# Tuning a nanobody against a DUF1508 protein

Our target is a DUF1508 domain-containing protein from Amycolatopsis, or possibly one domain of it: MKNADDRRPGNVRTPRFQLIGGHDGSTRWRLLGSNNVSLGLGVVDYRDSTECATAIQWLCRNLSRTRMDLTHLNGIQWRWVLHSGSGPIATATRPYGRKIEAKRGYERFVAAVGIAAESGSDGRILDWRAKYRLDSPP

Our starting binder is a nanobody of 116 residues: EVQLVESGGGLVQAGGSLRLSCAASGSISSIFMQGWYRQAPGKQRVVVASIWSTGPFRYSNSVKGRFTISRDNAKNTVYLQMNSLKPEDTAVYYCWLLDLDLNSYWGQGTQVTVSS

Backbone model:
Amino acid sequence: MKNADDRRPGNVRTPRFQLIGGHDGSTRWRLLGSNNVSLGLGVVDYRDSTECATAIQWLCRNLSRTRMDLTHLNGIQWRWVLHSGSGPIATATRPYGRKIEAKRGYERFVAAVGIAAESGSDGRILDWRAKYRLDSPP
Amino acid sequence: EVQLVESGGGLVQAGGSLRLSCAASGSISSIFMQGWYRQAPGKQRVVVASIWSTGPFRYSNSVKGRFTISRDNAKNTVYLQMNSLKPEDTAVYYCWLLDLDLNSYWGQGTQVTVSS
Repeated sequence: MKNADDRRPGNVRTPRFQLIGGHDGSTRWRLLGSNNVSLGLGVVDYRDSTECATAIQWLCRNLSRTRMDLTHLNGIQWRWVLHSGSGPIATATRPYGRKIEAKRGYERFVAAVGIAAESGSDGRILDWRAKYRLDSPP
Repeated sequence: EVQLVESGGGLVQAGGSLRLSCAASGSISSIFMQGWYRQAPGKQRVVVASIWSTGPFRYSNSVKGRFTISRDNAKNTVYLQMNSLKPEDTAVYYCWLLDLDLNSYWGQGTQVTVSS
């Protein structure tokens, strides 16, 4: 029982935020599920990891003040988009073929936000995949 | 490989109007979202208005009813019509584009100054 509650990132498969970097020095985040699949991405480019971590904390504390819209892309794909009071902040990492799948994807994202908030997703987990693109099959 | 160029900024008296334009050029893949952000002196860049390729668009509460975002698909140009301008609207306005691969592109910014 002791030591089993260690919430440090790494070997524990819990939902968690990860900071990802771009070539231009900007910072974004993604939310990984327990199976390491990306459930969602921040759409805002932050100046540095500190600003990005602050935005993550705001989301975790203020999810009830956000609003989700389902967007029908190209008439054939669906994607959820999360808005704060003044603009979009997050979206699904990948589009879905059906509206219900996008809605369920958002529900998984919301559940994972709650769990990840307890794990302290700060700027210490920089996922190298941002350099090589997110997991998208050819 | 996408370039965004803003125009239409300037100095205007309170109550006046300006129309900002954002022309997109380069290899433009499928567009997910576009919008306008602004940055006032000493403050963070914040969203003003956004427009989706296929869906609803949104305005920040501070500009709702005064600003209108629109798009001319034939010219790959997004507009921001700004009416009833207030001194608090003074900022650098940036055009923003997010493609379906979630790559962000930003314009260089255009200054809007509203004098009392």

The site we are looking at on the target combines strand residues (R28, L41, D69, T71 to L73, R79, V81, H83, G87, P88 and T91) with loop residues (V43 to D45, G85 and S86). It offers a mix of charged side chains, hydrophobic ones and backbone groups.

Every structure and outcome here is computed, and none is measured. Numbering runs sequentially along each chain, without an antibody numbering scheme. We compare each variant with the parent, meaning the best design so far. At first that is the starting nanobody, which the model cannot place on the target with confidence.

## 1. R58L and L102Y

We begin by removing a positive charge from the binder's CDR2 and putting an aromatic ring into CDR3. Neither original residue has a contact we can trust. Together, R58L and L102Y make predicted binding weaker. The variant has no reliable pose either, so we cannot say which substitution is responsible, and we keep the parent.

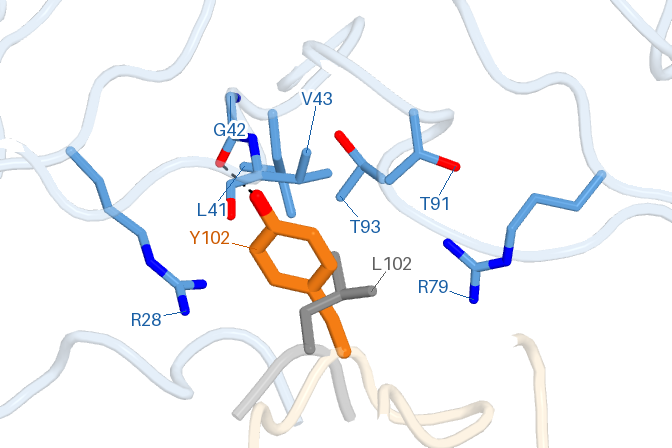
L102Y near target R28, L41, R79 and T91, with the old side chain gray, the new one orange and target residues blue. Throughout, dashed lines are the polar contacts of just the one model drawn; the text follows the consensus of the predictions, so the two can differ.

## 2. D101G

Here an acidic CDR3 residue, with no known partner, becomes glycine. Put simply, D101G is predicted to make this binder stick less tightly. Its placement stays uncertain, leaving no contacts to explain the drop. The parent stands.

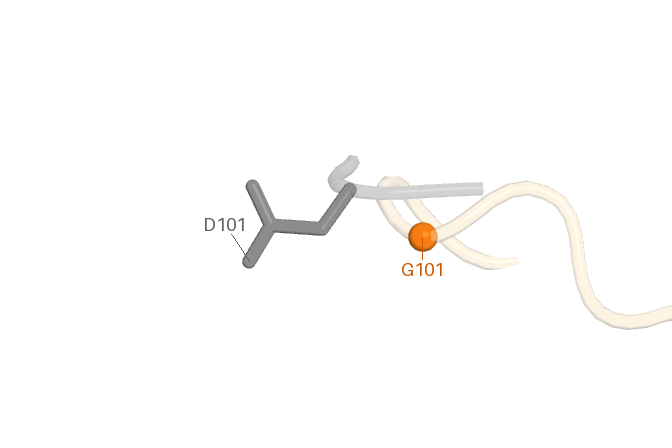
D101G, with no target residue close enough to draw.

## 3. F32V

Now to CDR1, where a phenylalanine whose contacts are unsettled shrinks to valine. A note on F32V: computed binding goes down. Valine offers less hydrophobic surface, but without a dependable pose we cannot tie that to any part of the target. We set it aside.

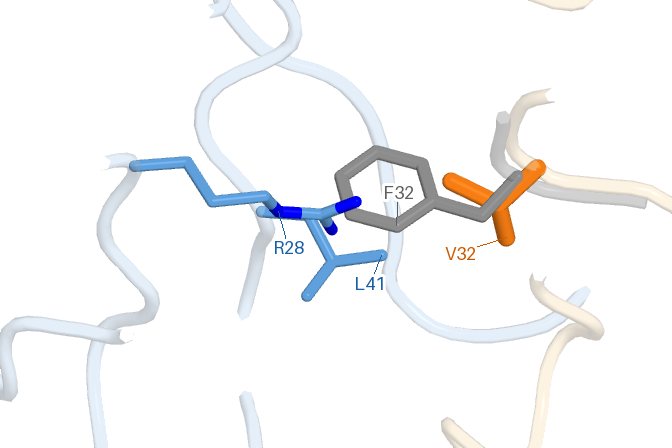
F32V near target R28 and L41, with the old binder laid onto the new pose.

## 4. L102F

Back in CDR3, L102, still without an assignable contact, becomes phenylalanine. My guess, from the prediction, is that L102F weakens binding. No convincing complex emerges, and the parent stays. Both variants with a ring here fall short, though only this one tests the position alone.

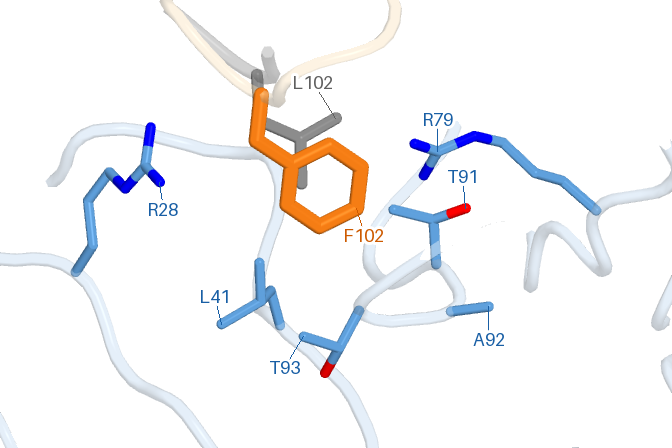
L102F beside target R28, L41, R79 and T91.

## 5. F32R and R58S

This pair adds a positive charge to CDR1 and takes one from CDR2, at positions with no established partners. F32R with R58S makes modelled binding weaker. The binder's location remains unresolved and the two effects cannot be separated, so neither goes forward.

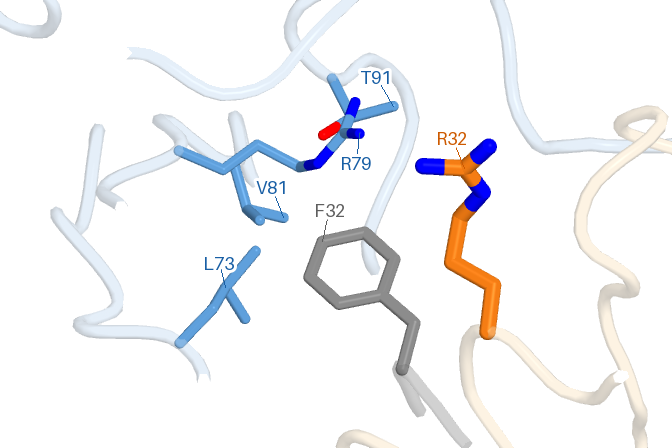
F32R beside target L73, R79, V81 and T91.

## 6. F32M and Y59R

Two aromatic residues, neither with a trustworthy contact, give way to a flexible methionine in CDR1 and an arginine in CDR2. In short, F32M with Y59R is expected to loosen the binder's hold. Again there is no firm pose to tell us why, and we stay with the starting sequence.

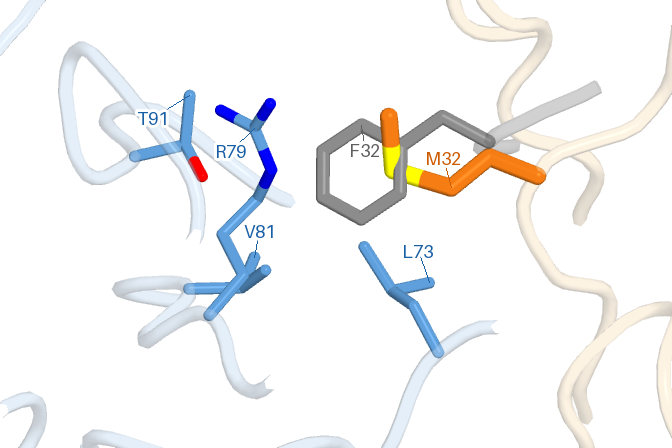
F32M beside target L73, R79, V81 and T91.

## 7. S50A

This substitution removes a hydroxyl from a CDR2 serine whose partners are unknown. For S50A, predicted binding goes down. The model is still unsure of the complex, so we cannot blame a lost hydrogen bond. The parent is unchanged.

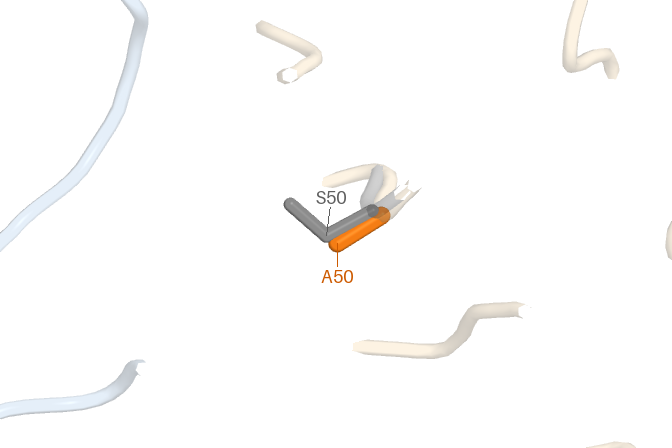
S50A, with the old binder laid onto the new pose and no target residue near enough to draw.

## 8. S50T and L100D

Now the same serine gains a methyl group, while a CDR3 leucine becomes acidic. Neither has a defined contact in the parent. My reading of the prediction is that S50T with L100D strengthens binding.

We now have a pose to interpret. The binder's T50 rests against target P88, and its D100 just grazes target R79. The methyl may suit the proline's nonpolar ring, and the aspartate may benefit from the nearby positive charge, but we cannot divide the credit. This variant becomes the parent.

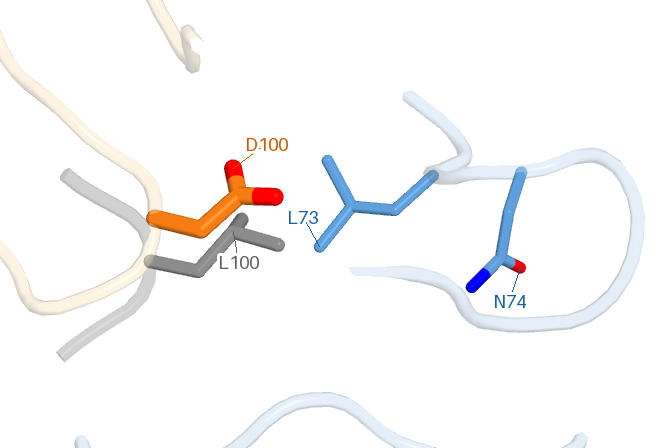
L100D near target L73 and N74.

## 9. F32Y and D100K

In this parent, the binder's F32 lies against target T71, L73, R79 and V81, and D100 brushes target R79. We add a hydroxyl to the ring and reverse the charge at 100. F32Y with D100K makes predicted binding much weaker.

The model can no longer place the binder. Lysine may be repelled by the target's arginine, or the hydroxyl may fit poorly in a largely nonpolar patch. We keep neither.

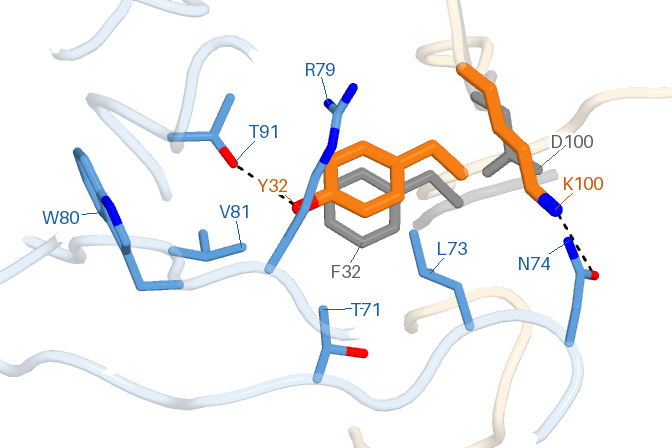
F32Y and D100K among target T71, L73, N74, R79, V81 and T91.

## 10. L102P

The binder's L102 nestles against target L41, R79 and T91, with a backbone hydrogen bond to target R28. Put simply, replacing it with proline is predicted to make the binder stick less tightly.

The pose becomes unreliable. Proline has a shorter reach and constrains the backbone, which could disturb both the packing and the hydrogen bond. With the aromatic variants also faring worse, leucine seems a good fit, and it stays.

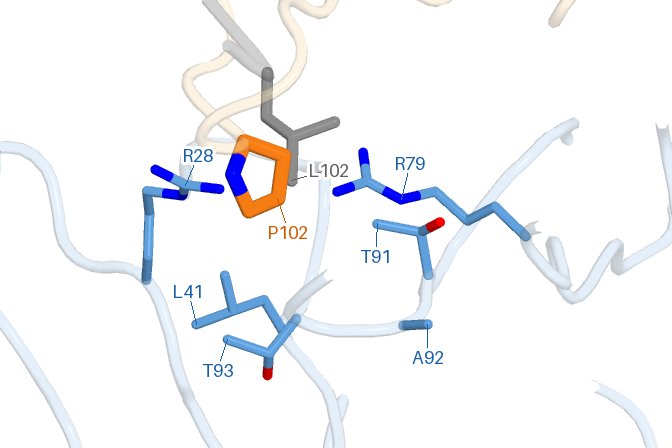
L102P beside target R28, L41, R79 and T91.

## 11. S104G

Further along CDR3, S104 makes only glancing contact with target R28 and D45, and we strip away its side chain. A note on S104G: computed binding goes down sharply.

No dependable pose survives. Such faint contacts hardly explain so large a drop; perhaps glycine loosens the loop at a point where a polar side chain helps hold it. We keep the parent.

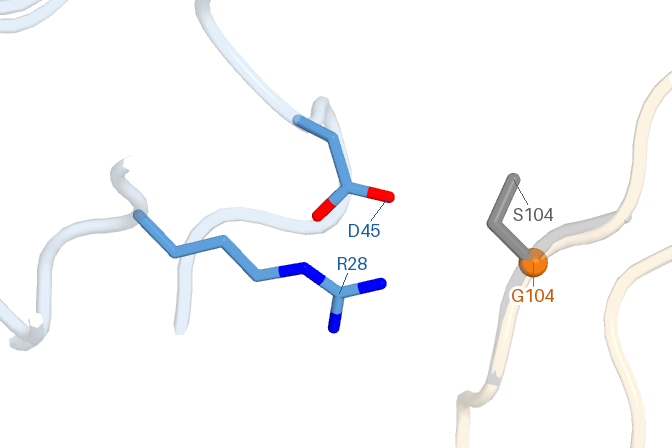
S104G near target R28 and D45, with the variant laid onto the earlier design's pose.

## 12. F32L and T50R

The binder's F32 covers the target patch around L73 and V81, while T50 meets target P88. One becomes a smaller leucine, the other a long, charged arginine. Going by the model, my guess is that F32L with T50R greatly weakens binding.

The placement turns uncertain. Leucine may underfill its patch and arginine may crowd the proline, but either could dominate. Both are dropped.

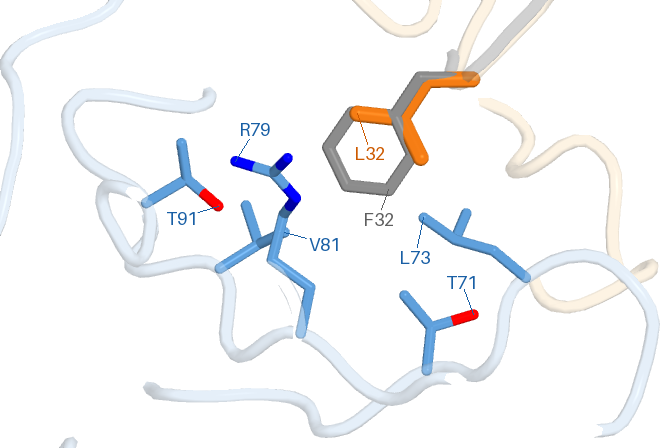
F32L near target T71, L73, R79, V81 and T91, with the variant laid onto the earlier design's pose.

## 13. M33T and D100N

In CDR1, M33 leans on target V81 and P88; in CDR3, D100 lightly touches target R79. We shorten the first and neutralize the second. M33T with D100N makes expected binding far weaker.

The model loses its hold on the pose. Threonine may not reach the hydrophobic pair, and asparagine gives up any charge attraction to the arginine. With the causes entangled, we return to the parent.

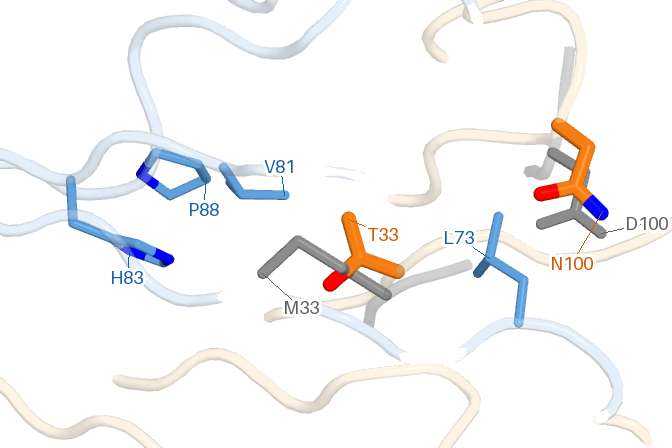
M33T and D100N near target L73, V81, H83 and P88.

## 14. D101G

The binder's D101 has no steady contact with the target. We change it to glycine, this time in a parent carrying T50 and D100. Put simply, D101G is predicted to make this binder stick much more tightly.

Glycine makes no steady contact either, and the binder's W52 even loses its packing against target H83, so the contacts do not explain the gain. Perhaps glycine lets CDR3 bend more comfortably, or relieves repulsion from the neighboring D100. Either could depend on the background, since the same substitution hurts the starting sequence, which has L100 and no settled pose. This is our new parent.

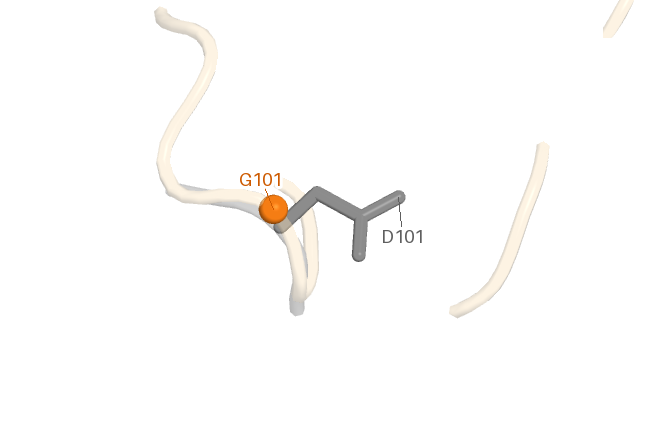
D101G, with no target residue within drawing distance.

## 15. M33W

The binder's M33, lying against target V81 and P88, now becomes a bulky tryptophan. On M33W: modelled binding goes down steeply.

The ring keeps both partners and reaches target V43, and the binder's S104 gains a hydrogen bond to target D45. But the pose shifts, and binder framework residue V47 loses its backbone-to-backbone hydrogen bond with target S86. The ring probably pushes the binder out of register, at a cost the added contacts cannot repay. Methionine stays.

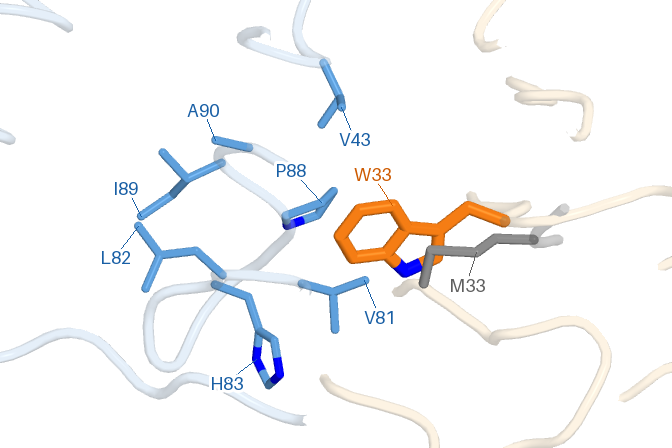
M33W among target V43, V81, H83 and P88.

## 16. S104N

We return to the binder's S104, which only skims target R28 and D45, and lengthen it to asparagine. My guess from the computation is that S104N strengthens binding.

N104 forms hydrogen bonds with the backbone of target V43 and with target D45. An amide reaches further than a hydroxyl and can both donate and accept, which likely suits this target loop. That also fits the poor showing of glycine, which has no side chain to offer. We carry N104 forward.

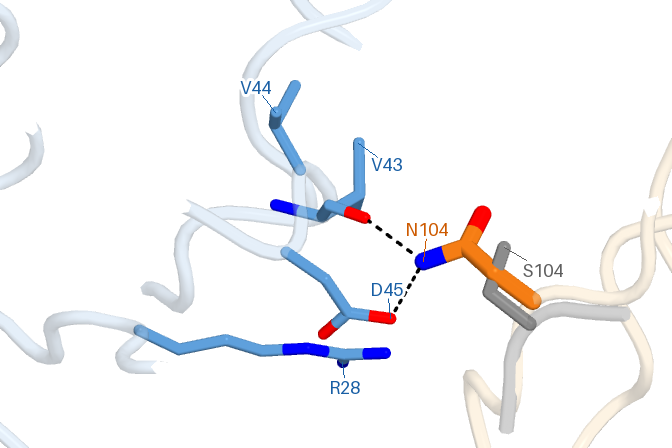
S104N beside target R28, V43, V44 and D45.

## 17. F32L and T54L

The binder's F32 now sits against target L73, R79, V81 and T91. In CDR2, T54 touches target H72 and hydrogen bonds to its backbone. Both become leucine. F32L with T54L makes predicted binding much weaker.

L32 keeps target L73 and R79 but loses V81 and T91. L54, which has no hydroxyl, gives up target H72 and lies against N74 instead. Both losses plausibly contribute, and we keep the parent.

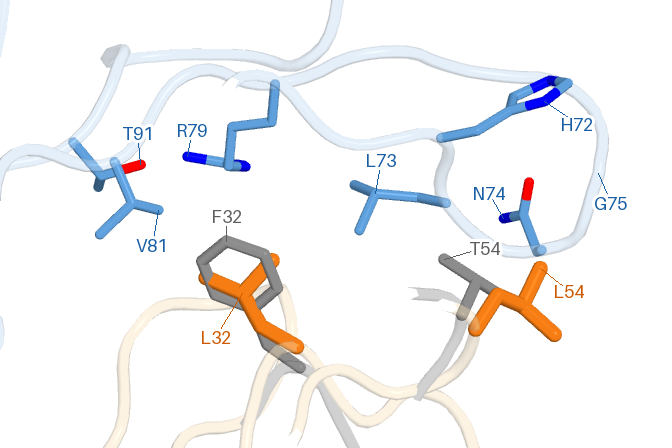
F32L and T54L among target H72, L73, N74, R79, V81 and T91.

## 18. F32V

Here the binder's F32, spanning target L73, R79, V81 and T91, is changed on its own to valine. Put simply, F32V is expected to make the binder stick far less tightly.

V32 manages only a faint touch on target R79. Elsewhere, binder V47 loses its backbone bond to target S86, binder T54 its packing on target H72, and binder L98 its packing on target V43. The ring seems to seat the wider interface, consistent with every variant that replaces it faring worse. We keep phenylalanine.

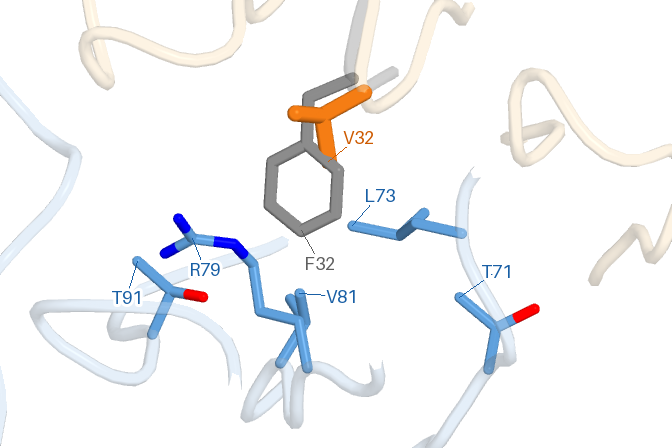
F32V beside target T71, L73, R79, V81 and T91.

## What this target wants

The best design is variant 16, carrying S50T, L100D, D101G and S104N. It has a confidently modelled interface and is predicted to bind far better than the start.

Its sequence is: EVQLVESGGGLVQAGGSLRLSCAASGSISSIFMQGWYRQAPGKQRVVVATIWSTGPFRYSNSVKGRFTISRDNAKNTVYLQMNSLKPEDTAVYYCWLLDDGLNNYWGQGTQVTVSS

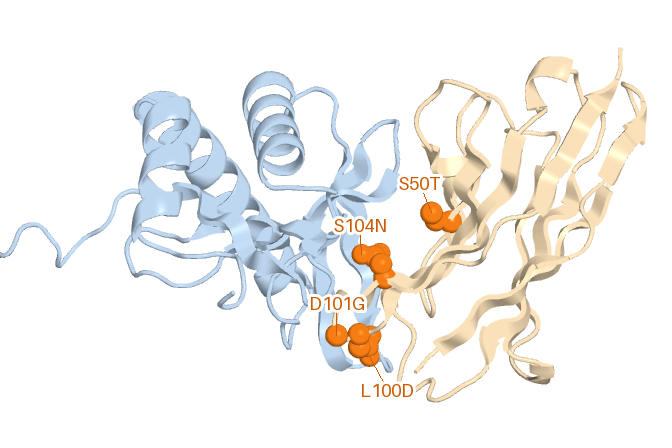
The whole final complex, with the target pale blue, the binder pale orange and side chains that differ from the start as orange spheres.

The predictions favor hydrophobic side chains of well-matched size. The binder's F32 supplies a ring across target L73, R79, V81 and T91, and its flexible M33 fits against target V81 and P88. Binder T50 and W96 also meet target P88, while binder L98 covers target V43. Binder L102 rests on target L41 and T91, with its backbone bonded to target R28.

Around that packing, the predictions favor polar partners, most clearly an amide at binder 104 for target V43 and D45. Binder T54 bonds to the backbone of target H72, and binder V47 pairs its backbone with target S86. Binder R58 forms a salt bridge with target D69 and touches H83, while binder W52 also lies against target D69. Apart from 104, none of these positions is tested alone. In CDR3, glycine at 101 is favored once T50 and D100 are present, apparently for indirect reasons.

The predictions argue against shrinking the binder's F32, putting tryptophan at 33, proline or an aromatic ring at 102, or glycine at 104. More tentatively, since these come only in pairs, they discourage arginine at 50, leucine at 54 and giving up the negative charge at 100.